Mutations in a nanobody designed against a MarR family regulator

A lone tyrosine was the only aromatic residue in the binding site on this target, a MarR family transcriptional regulator from Acidimicrobiia. The rest of the helical site mixed aliphatic side chains with acidic and polar ones. All structures and outcomes described here were computed, not measured.

Target sequence: MAEVDLTLAQYRVLVFVDGVDRPATEVARLLGVSPSTLTSVVDGLCGRDLVQRLSDPADGRRVVLSITDDGRARVARADAAVADRLSGLLARLGPERASAALDGLDLLNEAMDDYLREHFGGRR

Starting nanobody sequence: QVKLEESGGGSVQAGGSLRLSCAASGHTSSSLFMGWFRQVPGKEREGVARIITKDGRTWYADSVRDRFTISQDNAKNTVYLQMNSLKLEDTAIYYCTLHEFSLARGFGLYPVWGQGTQVTVSS

Predicted starting complex, target first:
Amino acid sequence: MAEVDLTLAQYRVLVFVDGVDRPATEVARLLGVSPSTLTSVVDGLCGRDLVQRLSDPADGRRVVLSITDDGRARVARADAAVADRLSGLLARLGPERASAALDGLDLLNEAMDDYLREHFGGRR
Amino acid sequence: QVKLEESGGGSVQAGGSLRLSCAASGHTSSSLFMGWFRQVPGKEREGVARIITKDGRTWYADSVRDRFTISQDNAKNTVYLQMNSLKLEDTAIYYCTLHEFSLARGFGLYPVWGQGTQVTVSS
């Protein structure tokens, strides 16, 4: 994680805006943090040119967060680093237990999908 | 966004062989598993074979062990399923899957599915 030089909060912001521009207030809500905490995280990301602030076309006073090309590249590197770490952990289990663990995660993902469909109309 | 494209399905007589291919496109550096599931209409999907993409270790369902071999070509982001000694009960739609890490969905490890390819084994 240190080799990608991102805090968890920074990584989560980048993930939430990867592929979709979002109002800063929405990102704060998704992270479960105060607006001031989000501003601090976003300031760091902007200073590194990973995210940019844009004006909301519907309300010029609202801030929209948009990922940059460098931000997308940084997310991809972070995802790969986590995947590599997870692969190492799965290797310690052996193939049968790793496959069983994946089956368990698939069941949890199915339950989450059902929950989201019932309460949010199948959004993401 | 990862996309999967399966190929190699078709009809074959019992005892014969087929080789399925699944090419992944997009950013695959966060993938952990690729594999094959199969489904007979009216029944639940079942896992057939999996490969851990980073180190190449494999898993097989008991029903196909010693007859099927999963392998990968990392340069092409492609996995293969070599199916030998095919039986009537191997007739199914075969789906390629890829599990990738992302904090954006599920519990961080969510499957991507191909469209499926038909394998038909006749006597």
């Amino acid at each position: 994680m240190a080799e990608v030089d991102l805090t968890l909060a920074q990584y989560r912001v980048l993930v939430f805006v990867d592929g979709v521009d979002r109002p800063a207030t929405e990102v704060a809500r998704l992270l479960g943090v105060s607006p001031s905490t989000l501003t601090s995280v976003v300031d760091g990301l902007c200073g590194r040119d990973l995210v940019q602030r844009l004006s909301d076309p519907a309300d010029g006073r609202r801030v929209v967060l948009s990922i940059t090309d460098d931000g997308r590249a940084r997310v991809a590197r972070a995802d790969a680093a986590v995947a590599d770490r997870l692969s190492g952990l799965l290797a310690r289990l052996g193939p049968e237990r790793a496959s069983a663990a994946l089956d368990g995660l698939d069941l949890l993902n199915e339950a989450m999908d059902d929950y989201l469909r019932e309460h949010f109309g199948g959004r993401r | 966004q990862v996309k999967l494209e399966e190929s190699g399905g078709g009809s074959v007589q019992a005892g014969g062989s087929l080789r399925l291919s699944c090419a992944a496109s997009g950013h695959t550096s966060s993938s952990l598993f690729m594999g094959w599931f199969r489904q007979v209409p009216g029944k639940e999907r079942e896992g057939v074979a999996r490969i851990i993409t980073k180190d190449g270790r494999t898993w097989y369902a008991d029903s196909v062990r010693d007859r099927f071999t999963i392998s990968q070509d990392n340069a092409k982001n492609t996995v293969y399923l070599q199916m030998n000694s095919l039986k009537l009960e191997d007739t199914a739609i075969y789906y390629c899957t890829l599990h990738e890490f992302s904090l954006a969905r599920g519990f961080g490890l969510y499957p991507v599915w191909g469209q499926g390819t038909q394998v038909t084994v006749s006597s």

Residues were numbered sequentially along each chain, without an antibody numbering scheme. Mutations always refer to the binder, and each trial was compared with the working design, initially the starting nanobody.

Trial 1 combined R50L in CDR2 with F101L, L109I and Y110F in CDR3, and the binder was predicted to hold the target far less firmly. The variant could not be placed reliably, so its contacts were unknown. R50 had formed salt bridges with target D103 and D106 and hydrogen bonds with S99, which leucine cannot do. That loss may have mattered, but no mutation was isolated.

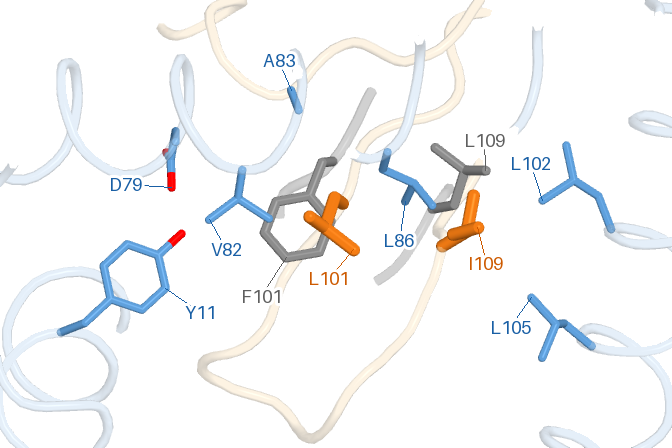
F101L and L109I near target Y11, V82, L86, L102 and L105, with old side chains in gray, new ones in orange and target residues in blue. The close-ups each come from a single predicted structure, whose polar contacts are dashed; the text counts only contacts that most of the models share.

In trial 2, the variant carrying L32M in CDR1 with R50I, F101Y and L103V performed far worse in prediction. Again no dependable binding arrangement emerged. Like trial 1, it removed the charge of R50 and altered F101, whose ring had rested against target Y11, V82 and L86. Either change, or the others, could have been responsible.

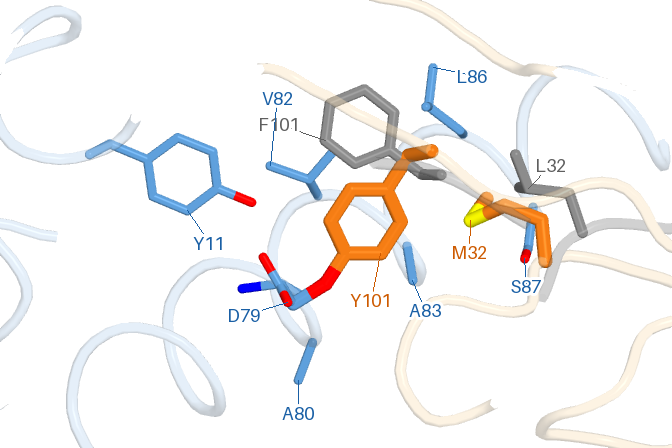
F101Y and L32M near target Y11, V82, A83, L86 and S87.

Trial 3 tested L103G in CDR3 alone, and the computed outcome was essentially flat. The leucine had leaned on target Y11, whereas glycine hydrogen-bonded to it through the backbone, perhaps compensating for the missing side chain. Binder L32 also lost contact with target S87. The starting nanobody remained the working design.

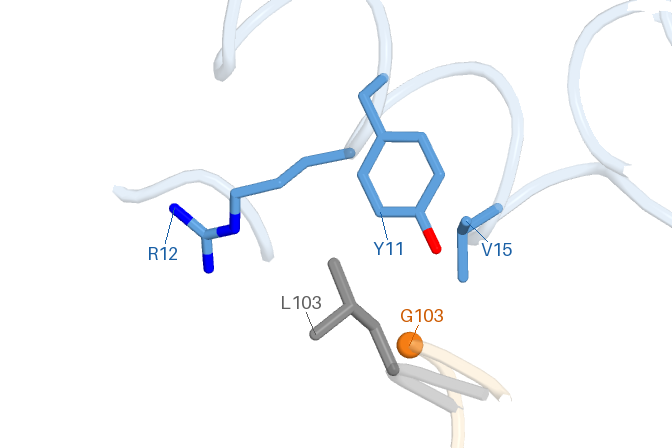
L103G beside target Y11, R12 and V15.

Trial 4 introduced L109V in CDR3, a predicted gain in binding. Valine gave up the contact with target L102 but kept that with L105 and the backbone hydrogen bond to N109, while binder F101 newly reached target A83. The shorter side chain may have let the loop settle more comfortably against the helices. This variant became the working design.

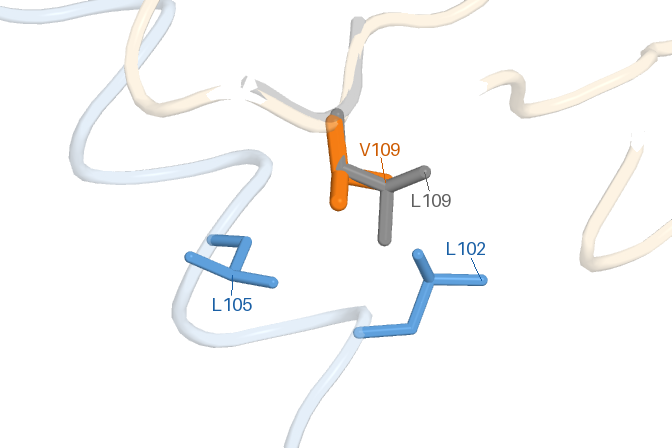
L109V beside target L102 and L105.

Trial 5 repeated L103G on this background, and the modelled binder held the target about as firmly as before. Leucine contacts with target Y11 and V15 gave way to a backbone hydrogen bond with Y11, apparently another even exchange. The mutation was not adopted.

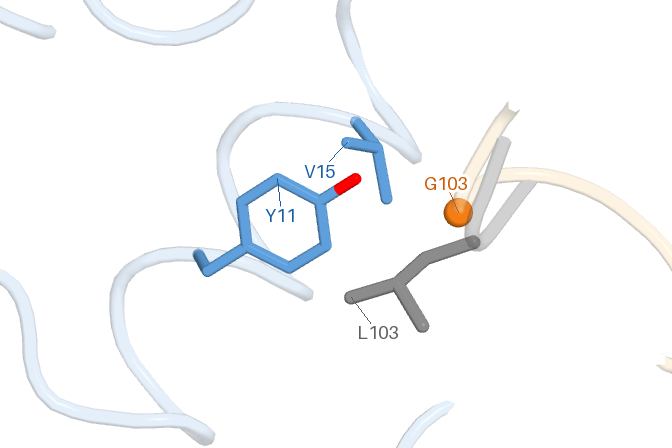
L103G beside target Y11 and V15.

In trial 6, the CDR3 variant R105W was predicted to perform far worse than the working design. The arginine had made no persistent target contact, and tryptophan only grazed target R123. Binder F101 moved from target D79 and A83 toward Y11, binder L103 lost V15, and binder A104 picked up F16. The bulky ring may have displaced the loop while gaining little itself.

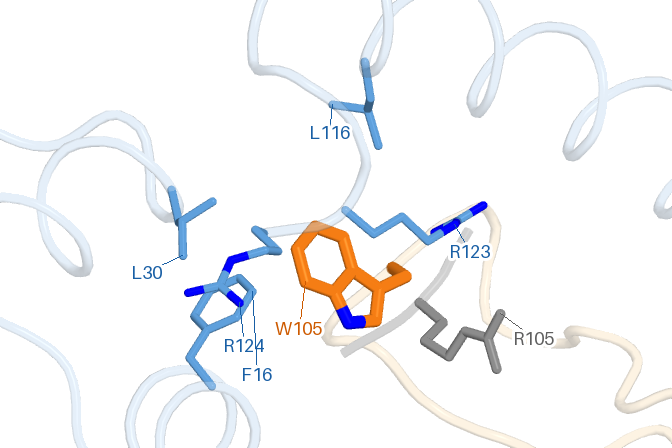
R105W with target F16, L30, L116, R123 and R124.

Trial 7 combined L32I and F33V in CDR1 with E100L and L103G in CDR3, and the computed outcome favored binding. I32 kept target A83 and L86 and exchanged L90 for S87. V33 kept target L102 but gave up L90 and A98. Neither residue at position 100 engaged the target consistently, and G103 again hydrogen-bonded to Y11. Binder F107 lost its backbone hydrogen bond to target N109, and Y110 loosened from N109 and lost its hydrogen bond to D113.

These contacts did not explain the gain. Since L103G alone had been neutral, the other mutations probably contributed, though none could be credited individually. All four entered the working design.

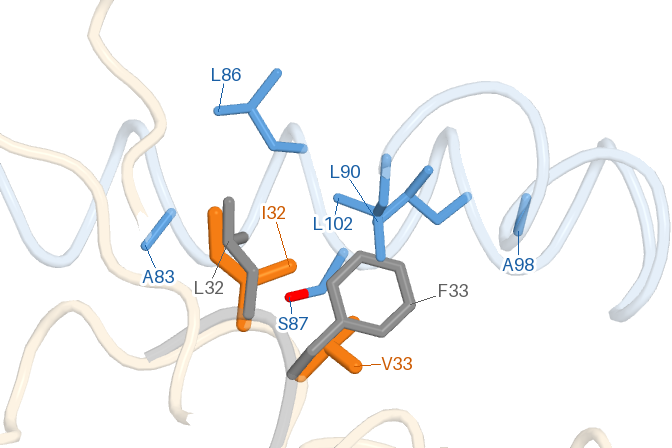
L32I and F33V near target A83, L86, S87, L90, A98 and L102.

Trial 8 made the CDR1 mutation I32N, a large predicted loss. Isoleucine had covered target A83, L86 and S87, but asparagine maintained no contact. Binder S30 lost target D79, and F101 lost D79 and V82, although A104 gained V15. A polar amide probably suited this largely hydrophobic patch poorly, unsettling its neighbors as well.

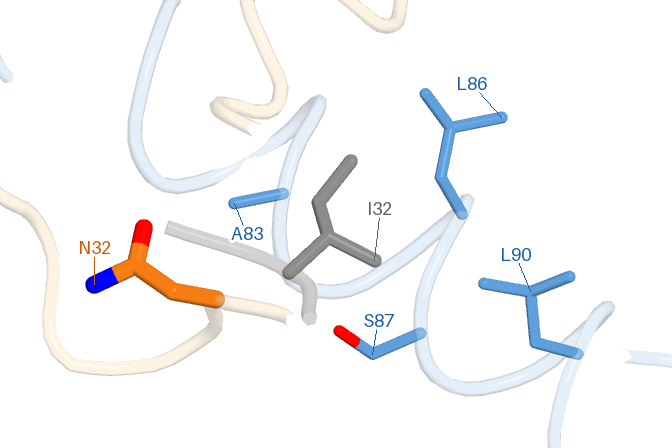
I32N beside target A83, L86, S87 and L90.

With I32L, R50Y, W59Y and F107Y in trial 9, the binder was expected to hold the target far less firmly. L32 matched the contacts of isoleucine, and Y107 kept those of phenylalanine while restoring the backbone hydrogen bond to target N109. CDR2 changed more. Y50 merely brushed target P95 and S99, without the salt bridges and hydrogen bonds of arginine, and Y59 lay against G94 and P95 instead of P95, E96 and S99. Losing R50 was a plausible but unproven cause.

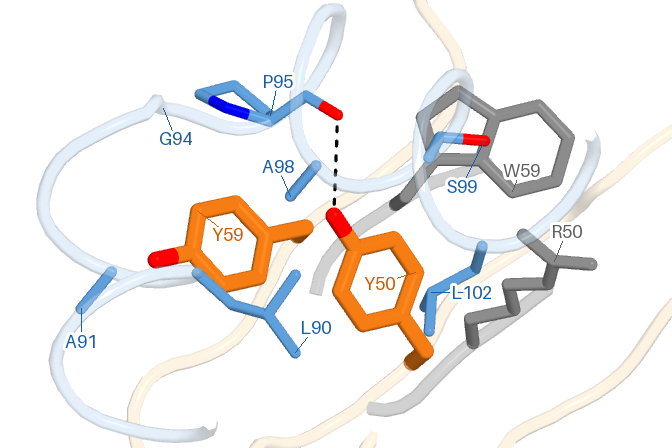
W59Y and R50Y near target G94, P95, S99 and L102.

In trial 10, the CDR3 variant G103N performed worse in prediction. Asparagine replaced the backbone hydrogen bond to target Y11 with a side-chain one and touched Y11 and V15, while binder F107 regained its hydrogen bond to target N109. The added contacts did not account for the loss. Because leucine had been tolerated here, the cost of shielding a polar group from water seemed a likelier reason than size.

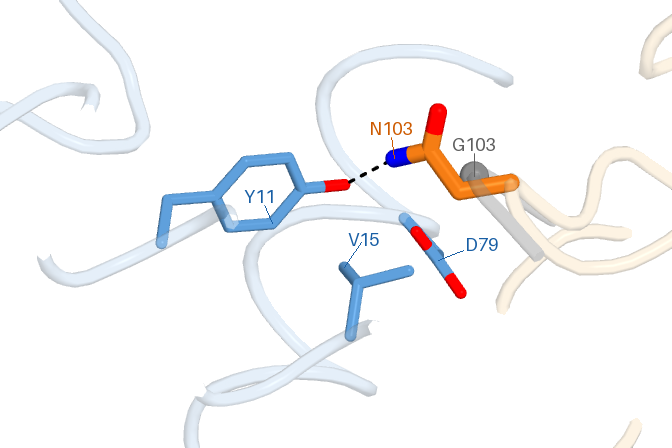
G103N beside target Y11, V15 and D79.

Trial 11 tested S30Y in CDR1, and the computed effect on binding was negative. Serine had touched only target D79, whereas tyrosine extended over A76, D79 and A80. The wider coverage brought no benefit, possibly because the ring crowded the helix or screened the acidic D79 from water.

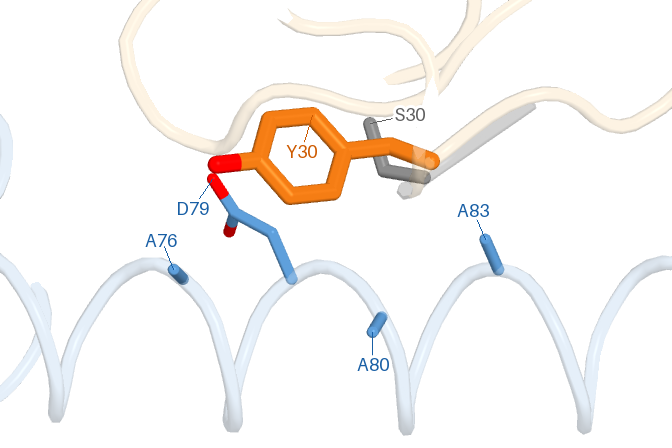
S30Y beside target A76, D79, A80 and A83.

Trial 12 introduced G106P in CDR3, and the prediction was a gain. Glycine had made no lasting contact, but proline rested against target M112. Binder G103 added a backbone hydrogen bond to target D79, and P111 came against target N109. Proline restricts backbone motion, so it may have held the loop in a favorable shape besides adding nonpolar contact. The mutation joined the working design.

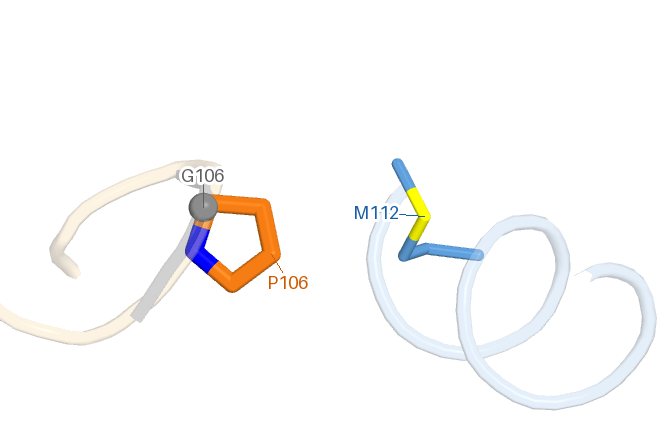
G106P beside target M112.

With H99G in CDR3 in trial 13, the modelled binder held the target far less firmly, and its position became uncertain. Histidine had lain against target L102 and D106 and hydrogen-bonded to D106. Glycine removed that side chain and added flexibility, suggesting that H99 anchored the base of the loop.

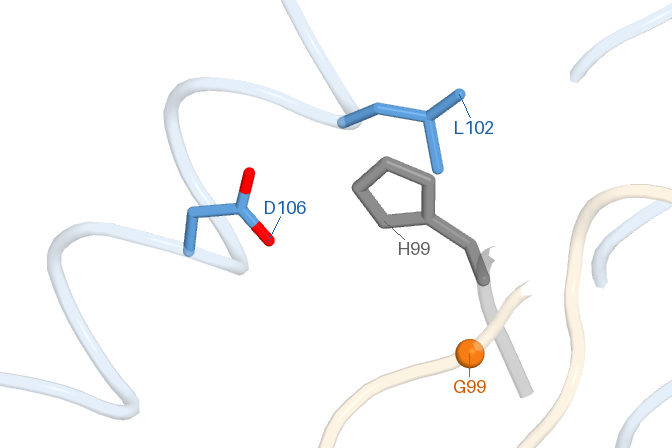
H99G beside target L102 and D106.

In trial 14, the CDR3 variant V109W was predicted to perform worse than the working design. Tryptophan kept target L105 and the backbone hydrogen bond to N109 and also reached L102, but binder P111 lost its contact with N109. Leucine had likewise reached L102 and fared worse than valine, so the available space appeared to favor a compact side chain.

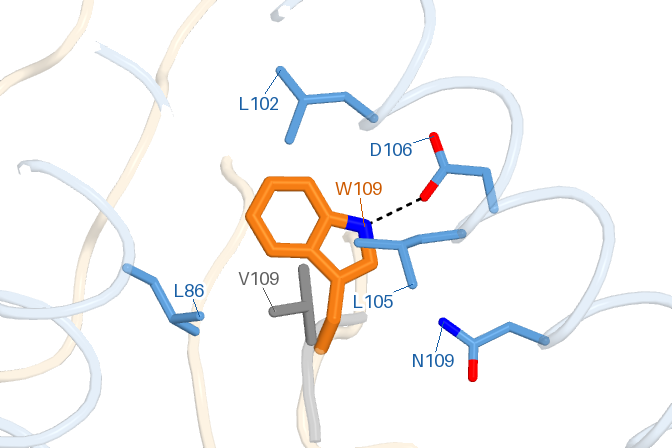
V109W near target L86, L102, L105, D106 and N109.

Trial 15 combined S30Y, F101Y, G103S and Y110F, and the computed outcome was unfavorable. Y30 again spread over target A76, D79 and A80. Y101 kept the phenylalanine contacts with D79, V82, A83 and L86, and F110, like the tyrosine before it, only skimmed N109. S103 hydrogen-bonded to target Y11 and D79 and touched V15. S30Y had been unfavorable alone and might have explained the loss, but the contributions could not be separated.

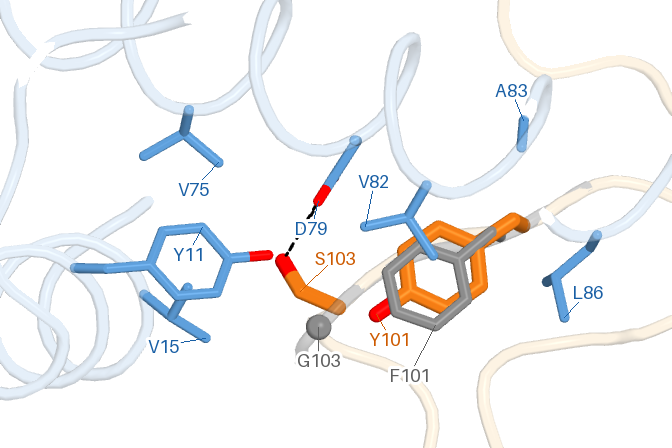
F101Y and G103S near target Y11, V15, D79, V82, A83 and L86.

The best design overall was that of trial 12, carrying L32I, F33V, E100L, L103G, G106P and L109V. Its interface was modelled with confidence, and it was predicted to bind far better than the starting nanobody.

Final nanobody sequence: QVKLEESGGGSVQAGGSLRLSCAASGHTSSSIVMGWFRQVPGKEREGVARIITKDGRTWYADSVRDRFTISQDNAKNTVYLQMNSLKLEDTAIYYCTLHLFSGARPFGVYPVWGQGTQVTVSS

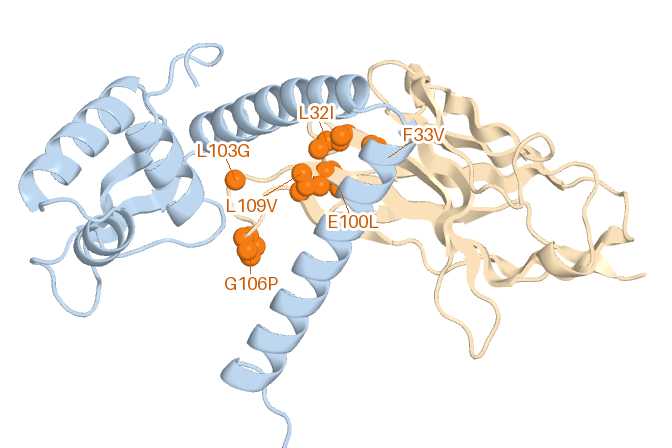
The whole final complex, with the target in pale blue, the binder in pale orange and side chains that differ from the start as orange spheres.

The predictions favored a binder that met both the hydrophobic and the acidic parts of this site. An aliphatic residue at binder position 32 and phenylalanine at 101 covered the patch around target A83 and L86. H99 engaged target D106, and R50 paired with D103 and D106; every variant lacking R50 fared far worse, although each carried other mutations. In CDR3, the predictions favored compact valine at 109 against target L105 and proline at 106 against M112, with F107 covering L108 and M112. Glycine at 103 sufficed, reaching target Y11 and D79 through its backbone. They disfavored asparagine at 32 or 103, removal of the H99 side chain, and large aromatic residues at 30, 105 or 109, even where these touched more of the target.